# Nanobody variants against a putative Se/S carrier protein-like domain

The target is a putative Se/S carrier protein-like domain-containing protein from the Terrabacteria group.

Target sequence: MRKKREQLIITFSTTTEAMRMEKFCQGQDLPGRIIPLPSEISAGCGLAWKTDPDQKPVFLEKLRQAGIEWDSMIVLKI

Starting nanobody, numbered sequentially along its chain: QVQLQESGGGLVQAGGSLRLSCTTSGFTVSTHTLSWFRQAPGEEREFVGAIIGGDGSTDYADSVKGRFTISRDNAKNTFYLQMNSLKTEDTAVYYCAKPKNPFGNPTGPDIKYWGQGTQVTVSS

All structures and binding effects described here are predicted by computation rather than measured in a laboratory.

## CDR2, CDR3 and the target surface around K56

The first variant combines S to I at position 57 with G to K at position 108, and is predicted to improve binding. In the binder's CDR2, S57 rests against target K56, whereas I57 also reaches target P57, and binder I52 gains a backbone hydrogen bond to K56. Position 108 makes no lasting contact either way, so better hydrophobic packing at 57 is the likelier explanation, although neither edit is tested alone. Both are kept in the parent, the best design so far, from which each new variant is made.

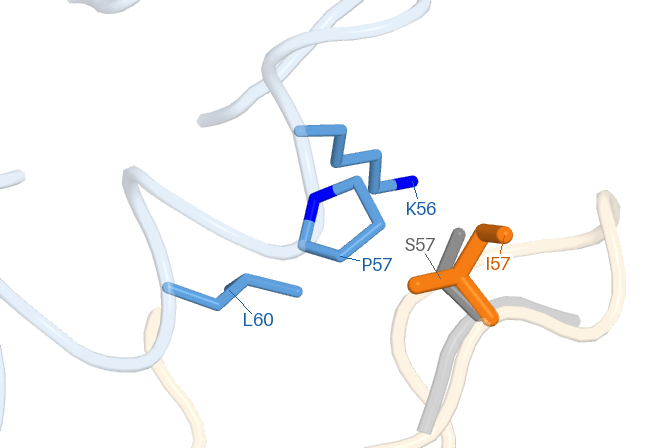
S to I at position 57, with the old side chain gray, the new one orange, and target K56, P57 and L60 blue. Throughout, dashed lines are the polar contacts of just the one model drawn; the text follows the consensus of the predictions, so the two can differ.

For D to I at position 55 with F to Y at position 103, the predicted change in binding is a large decrease. In the parent, D55 forms a salt bridge with target K56, while F103 bonds backbone to backbone with target M73 and leans on I74. The variant cannot be placed reliably on the target, but losing the charge pair is a plausible cause.

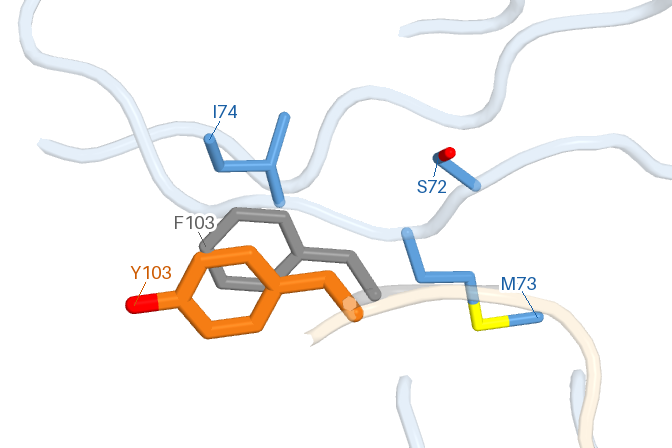
F to Y at position 103, beside target S72, M73 and I74.

Carrying D to W at position 55 and I to Y at position 57, the binder is expected to attach far less firmly. Both parent residues touch target K56. No dependable complex emerges, though two bulky rings could crowd this site, and neither supplies a negative charge.

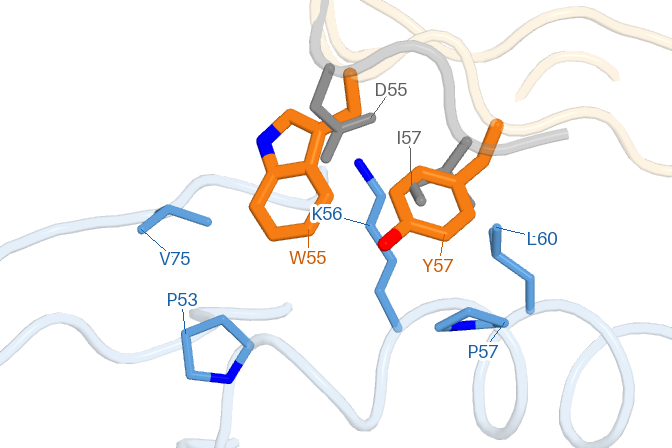
D to W at position 55 and I to Y at position 57, near target K56, P57 and L60.

With I to R at position 52 and N to R at position 101, predicted affinity falls sharply. The parent's I52 lies against target K56 and L60, and its N101 hydrogen-bonds to the target strand at D71. The new arrangement is uncertain, but arginine at 52 would bring a positive charge close to the target's lysine.

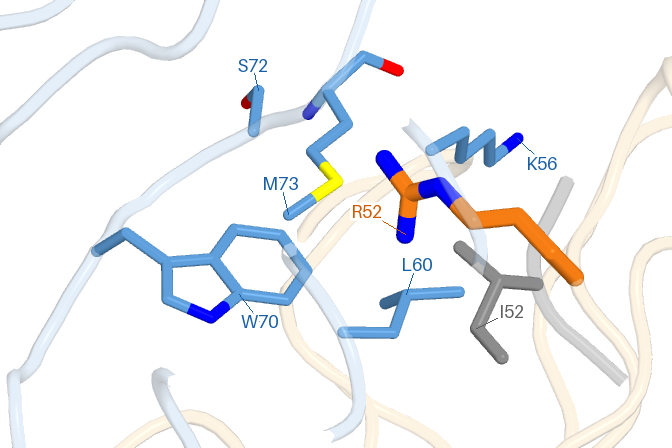
I to R at position 52, laid onto the parent's pose near target K56, L60 and W70.

## The loops facing target L60, R64 and W70

Together, I to Y at position 57, P to Y at position 106 and D to V at position 110 destabilize the modelled complex. The parent's I57 covers target K56 and P57, its P106 sits against target W70, and its D110 only grazes that ring. Without a reliable structure for the variant, the loss cannot be traced to one edit.

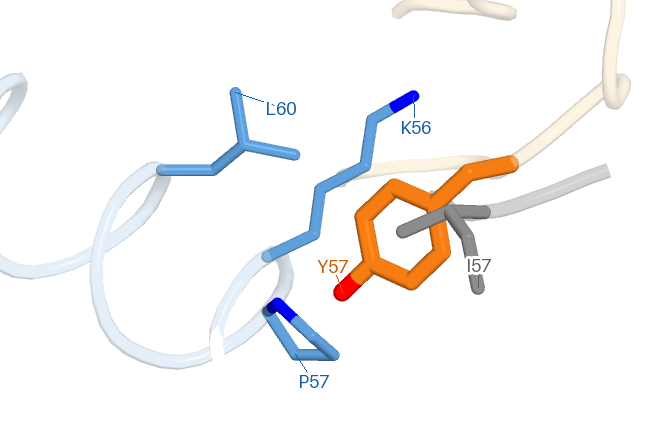
I to Y at position 57, beside target K56, P57 and L60.

Pairing D to Q at position 55 with G to S at position 104 is predicted to weaken binding greatly. Glutamine is polar but lacks the charge that binder D55 offers target K56. Binder G104 skims target W70 and D71, and may allow a backbone shape that other residues resist. Both explanations are tentative because the variant's placement is unclear.

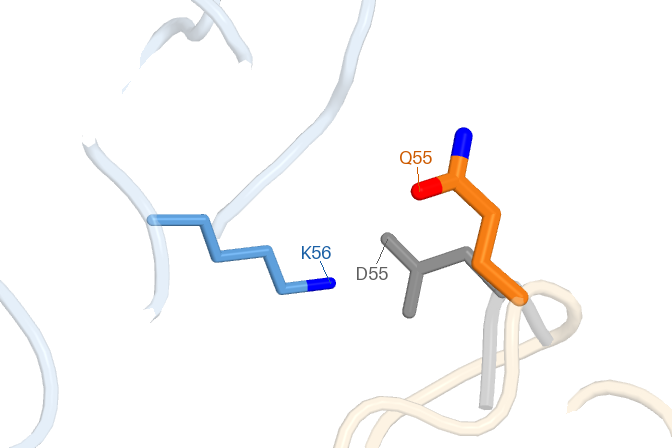
D to Q at position 55, overlaid on the parent's pose beside target K56.

For D to R at position 59 with P to R at position 109, the computed result is a large decrease in binding. Binder D59 touches target L60 and forms a salt bridge with R64, while binder P109 rests on target E69. The new contacts are unresolved, but reversing the charge at 59 probably turns attraction into repulsion.

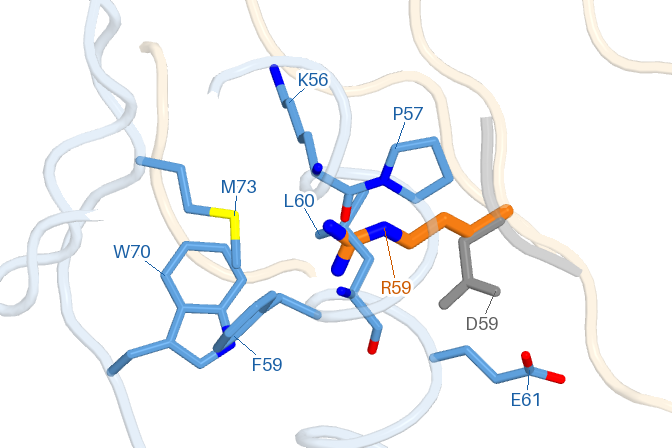
D to R at position 59, superimposed on the parent's pose near target L60, E61 and W70.

With P to L at position 106 and D to L at position 110, the binder is expected to hold much less firmly. The parent meets target W70 through P106 and, marginally, D110. The variant has no trustworthy bound structure. Since tyrosine at 106 also accompanies a loss, proline's rigid ring may help shape CDR3.

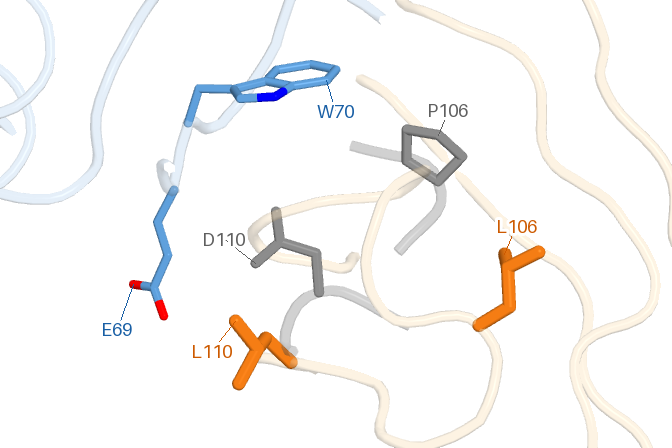
P to L at position 106 and D to L at position 110, beside target E69 and W70.

When the binder takes D to W at position 55, N to K at position 101 and G to L at position 104, its predicted affinity drops steeply. These edits remove the acid paired with target K56, the amide bonded to target D71 and a flexible glycine. Any of them could matter, and the model is too uncertain to distinguish them.

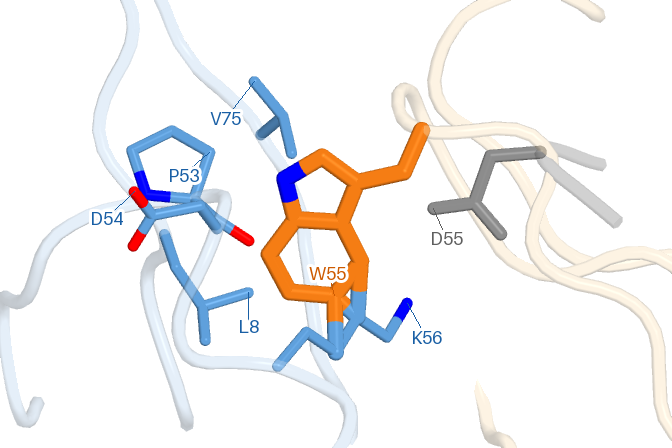
D to W at position 55, near target P53, D54 and K56.

Combining F to W at position 103, T to Q at position 107 and D to K at position 110 greatly stabilizes the predicted complex. Where binder D110 only brushes target W70, K110 forms a hydrogen bond with target S13 and a salt bridge with E17. Binder W103 keeps the backbone bond to target M73 but loses the packing on I74, and binder Q107 touches target R64 as threonine does.

Elsewhere, binder I57 slips off target P57, and binder K65 approaches the similarly charged target R64. The long, positive side chain at 110 seems the best explanation for the gain, though it is not tested alone. All three edits pass into the parent.

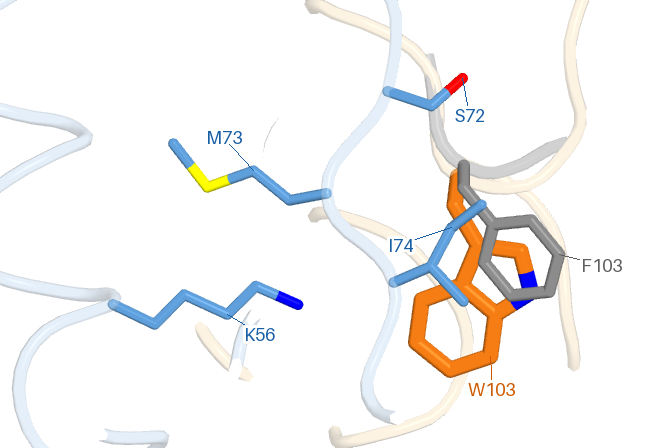
F to W at position 103, with target K56, S72, M73 and I74.

D to H at position 59, together with Q to Y at position 107, is predicted to weaken binding severely. Both parent residues contact target R64. The variant's orientation is unsettled, but a mostly neutral histidine is unlikely to replace the salt bridge made by binder D59.

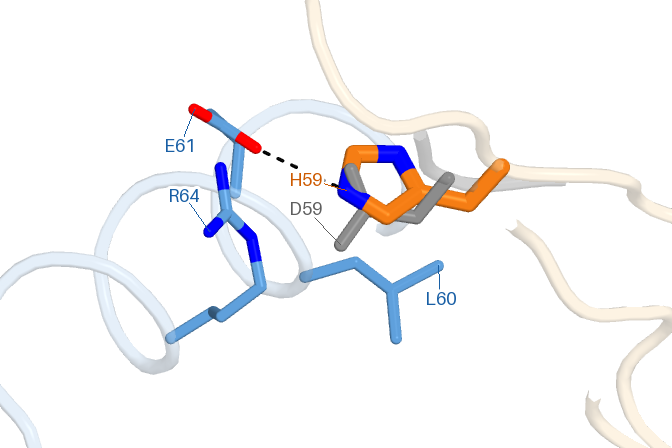
D to H at position 59, beside target L60, E61 and R64.

## CDR3 and the target strand from D71 to I74

For D to T at position 59 with N to S at position 105, the expected change in binding is a large decrease. Binder T59 still touches target L60 but loses both the packing and the salt bridge with R64. Binder Q107 also leaves R64, bonding instead to the backbone of target I68. Binder S105 preserves asparagine's contacts with target W70 and D71 and adds packing on D71, which points to position 59 as the likelier cause.

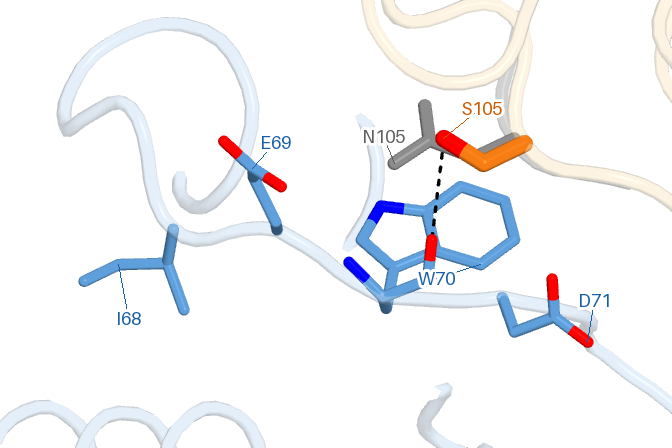
N to S at position 105, alongside target I68, E69, W70 and D71.

Carrying W to V at position 103 and G to K at position 104, the binder is predicted to attach much less firmly. The parent's W103 pairs its backbone with target M73, while its G104 lightly touches target W70, D71 and S72. No reliable geometry is available, but a branched residue followed by a lysine might distort this stretch of CDR3.

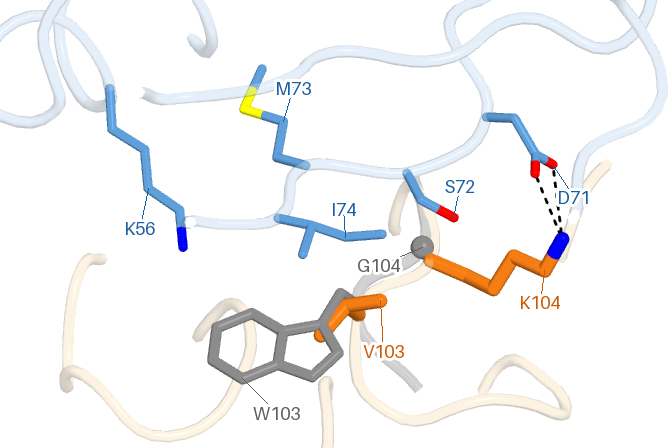
W to V at position 103 and G to K at position 104, near target D71, S72, M73 and I74.

With W to N at position 103 and N to S at position 105, computed affinity rises. Binder N103 keeps the backbone bond to target M73 and restores packing on I74, while binder S105 retains its hydrogen bonds and adds packing on target D71. Binder Q107 trades target R64 for a hydrogen bond to the I68 backbone, binder I57 regains target P57, and framework D62 hydrogen-bonds to target Q65.

Smaller side chains may let CDR3 settle more snugly along the strand. The result also supports blaming the earlier loss on T59, since S105 appears in both variants. Both edits join the parent.

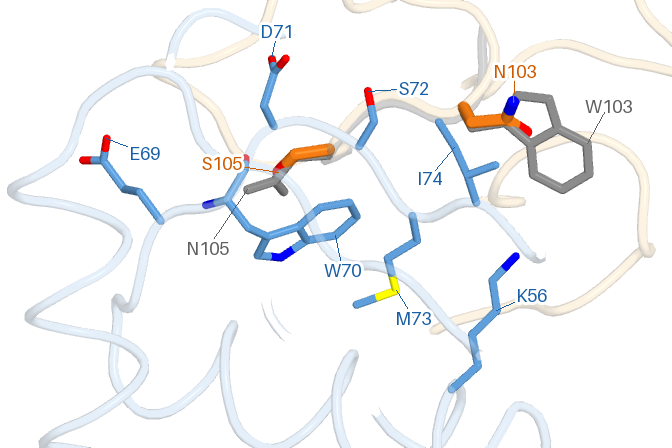
W to N at position 103 and N to S at position 105, along target W70, D71, M73 and I74.

## Both loops across the target's helix and strand

D to E at position 55 with G to Y at position 104 strongly destabilizes the modelled complex. Binder E55 keeps the salt bridge to target K56 but no longer packs against it. Binder I52 loses its hold on K56, and binder I57 loses target P57. Binder Y104, like glycine, hardly touches the target. Either the longer acid or the bulky ring may displace CDR2, so keeping the charge pair appears insufficient.

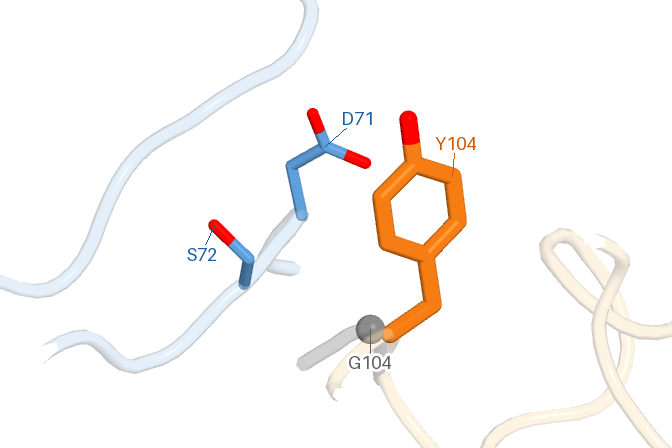
G to Y at position 104, beside target D71 and S72.

Together, N to Y at position 103, S to G at position 105 and K to Y at position 110 are predicted to weaken binding greatly. Binder Y103 keeps the same contacts, but G105 retains only the backbone bond to target D71, and binder Q107 loses its bonds to the backbone of target I68 and W70. Binder Y110 lies against target E69, W70 and D71 and hydrogen-bonds to E17 and W70, giving up the S13 bond and the E17 salt bridge. The added packing apparently cannot offset these losses.

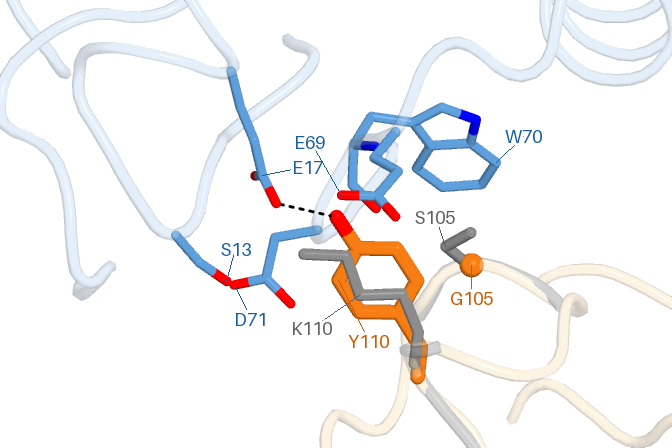
S to G at position 105 and K to Y at position 110, with target S13, E17, W70 and D71.

For I to R at position 52 with I to S at position 57, the predicted change in binding is a large decrease. Binder R52 touches target K56, L60 and W70, but loses the backbone bond to K56 and sets a like charge beside it. Binder S57 makes only glancing contact, and in CDR3, S105 and Q107 lose their bonds to the backbone of target W70. Repulsion and poorer packing in CDR2 may therefore unsettle both loops.

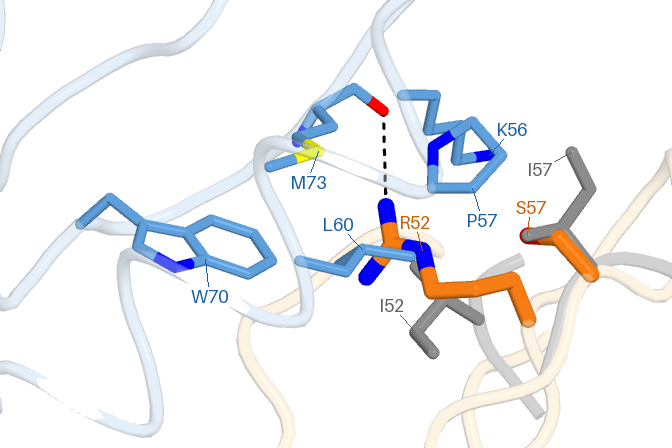
I to R at position 52 and I to S at position 57, near target K56, P57, L60 and W70.

Bearing I to D at position 57 and G to K at position 104, the binder is expected to attach far less firmly. An acid near target K56 might seem attractive, but it replaces the hydrophobic side chain covering K56 and P57. The binder also loses its glycine beside the target strand, and with no dependable structure the two effects cannot be separated.

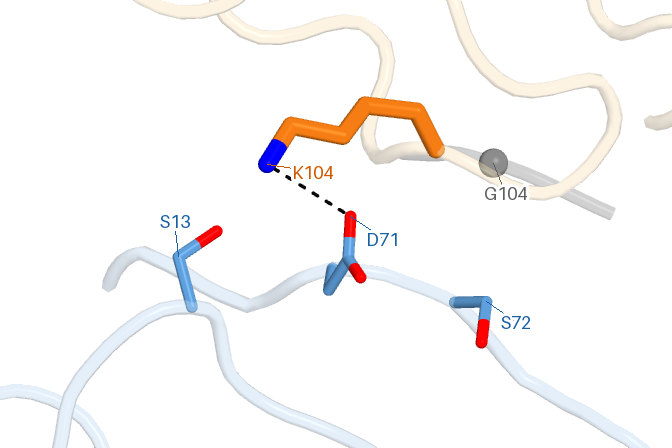
G to K at position 104, near target S13, D71 and S72.

## What the target wants at the interface

The best design overall is predicted to bind far better than the start, and its interface is modelled with confidence. Its net edits are S to I at position 57, F to N at 103, N to S at 105, T to Q at 107, G to K at 108 and D to K at 110.

Final sequence: QVQLQESGGGLVQAGGSLRLSCTTSGFTVSTHTLSWFRQAPGEEREFVGAIIGGDGITDYADSVKGRFTISRDNAKNTFYLQMNSLKTEDTAVYYCAKPKNPNGSPQKPKIKYWGQGTQVTVSS

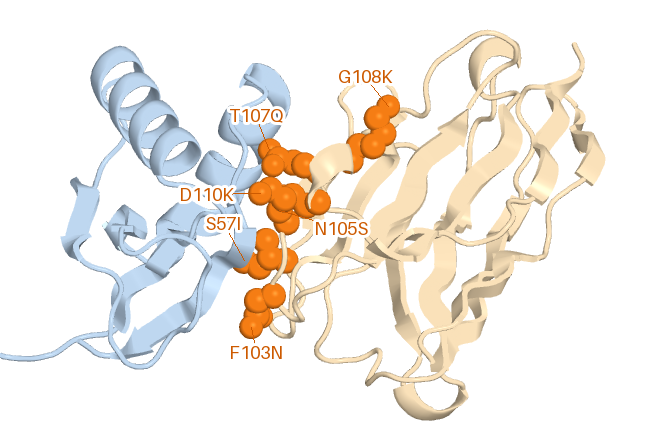
The whole final complex, with the target pale blue, the binder pale orange and side chains that differ from the start as orange spheres.

Along the target's helix, the predictions favor aspartates at binder positions 55 and 59, paired with target K56 and R64, and isoleucines at 52 and 57, covering target K56, P57 and L60. The binder's framework adds support, with F47 and Y60 meeting target R64, D62 meeting target Q65, and K65 pairing with target E61.

Along the target's strand, they favor a CDR3 that bonds backbone to backbone with target D71 and M73, using compact polar residues at 101, 103 and 105, glycine at 104, and proline at 106 against target W70. They also favor glutamine at 107, bonded to the target backbone, and lysine at 110, reaching target S13 and E17.

The predictions disfavor replacing either aspartate, placing arginine at 52, putting long basic residues at 101, or giving up the binder's G104 or P106. Because every variant combines edits, each of these preferences is an inference, firmest where a pattern recurs across variants.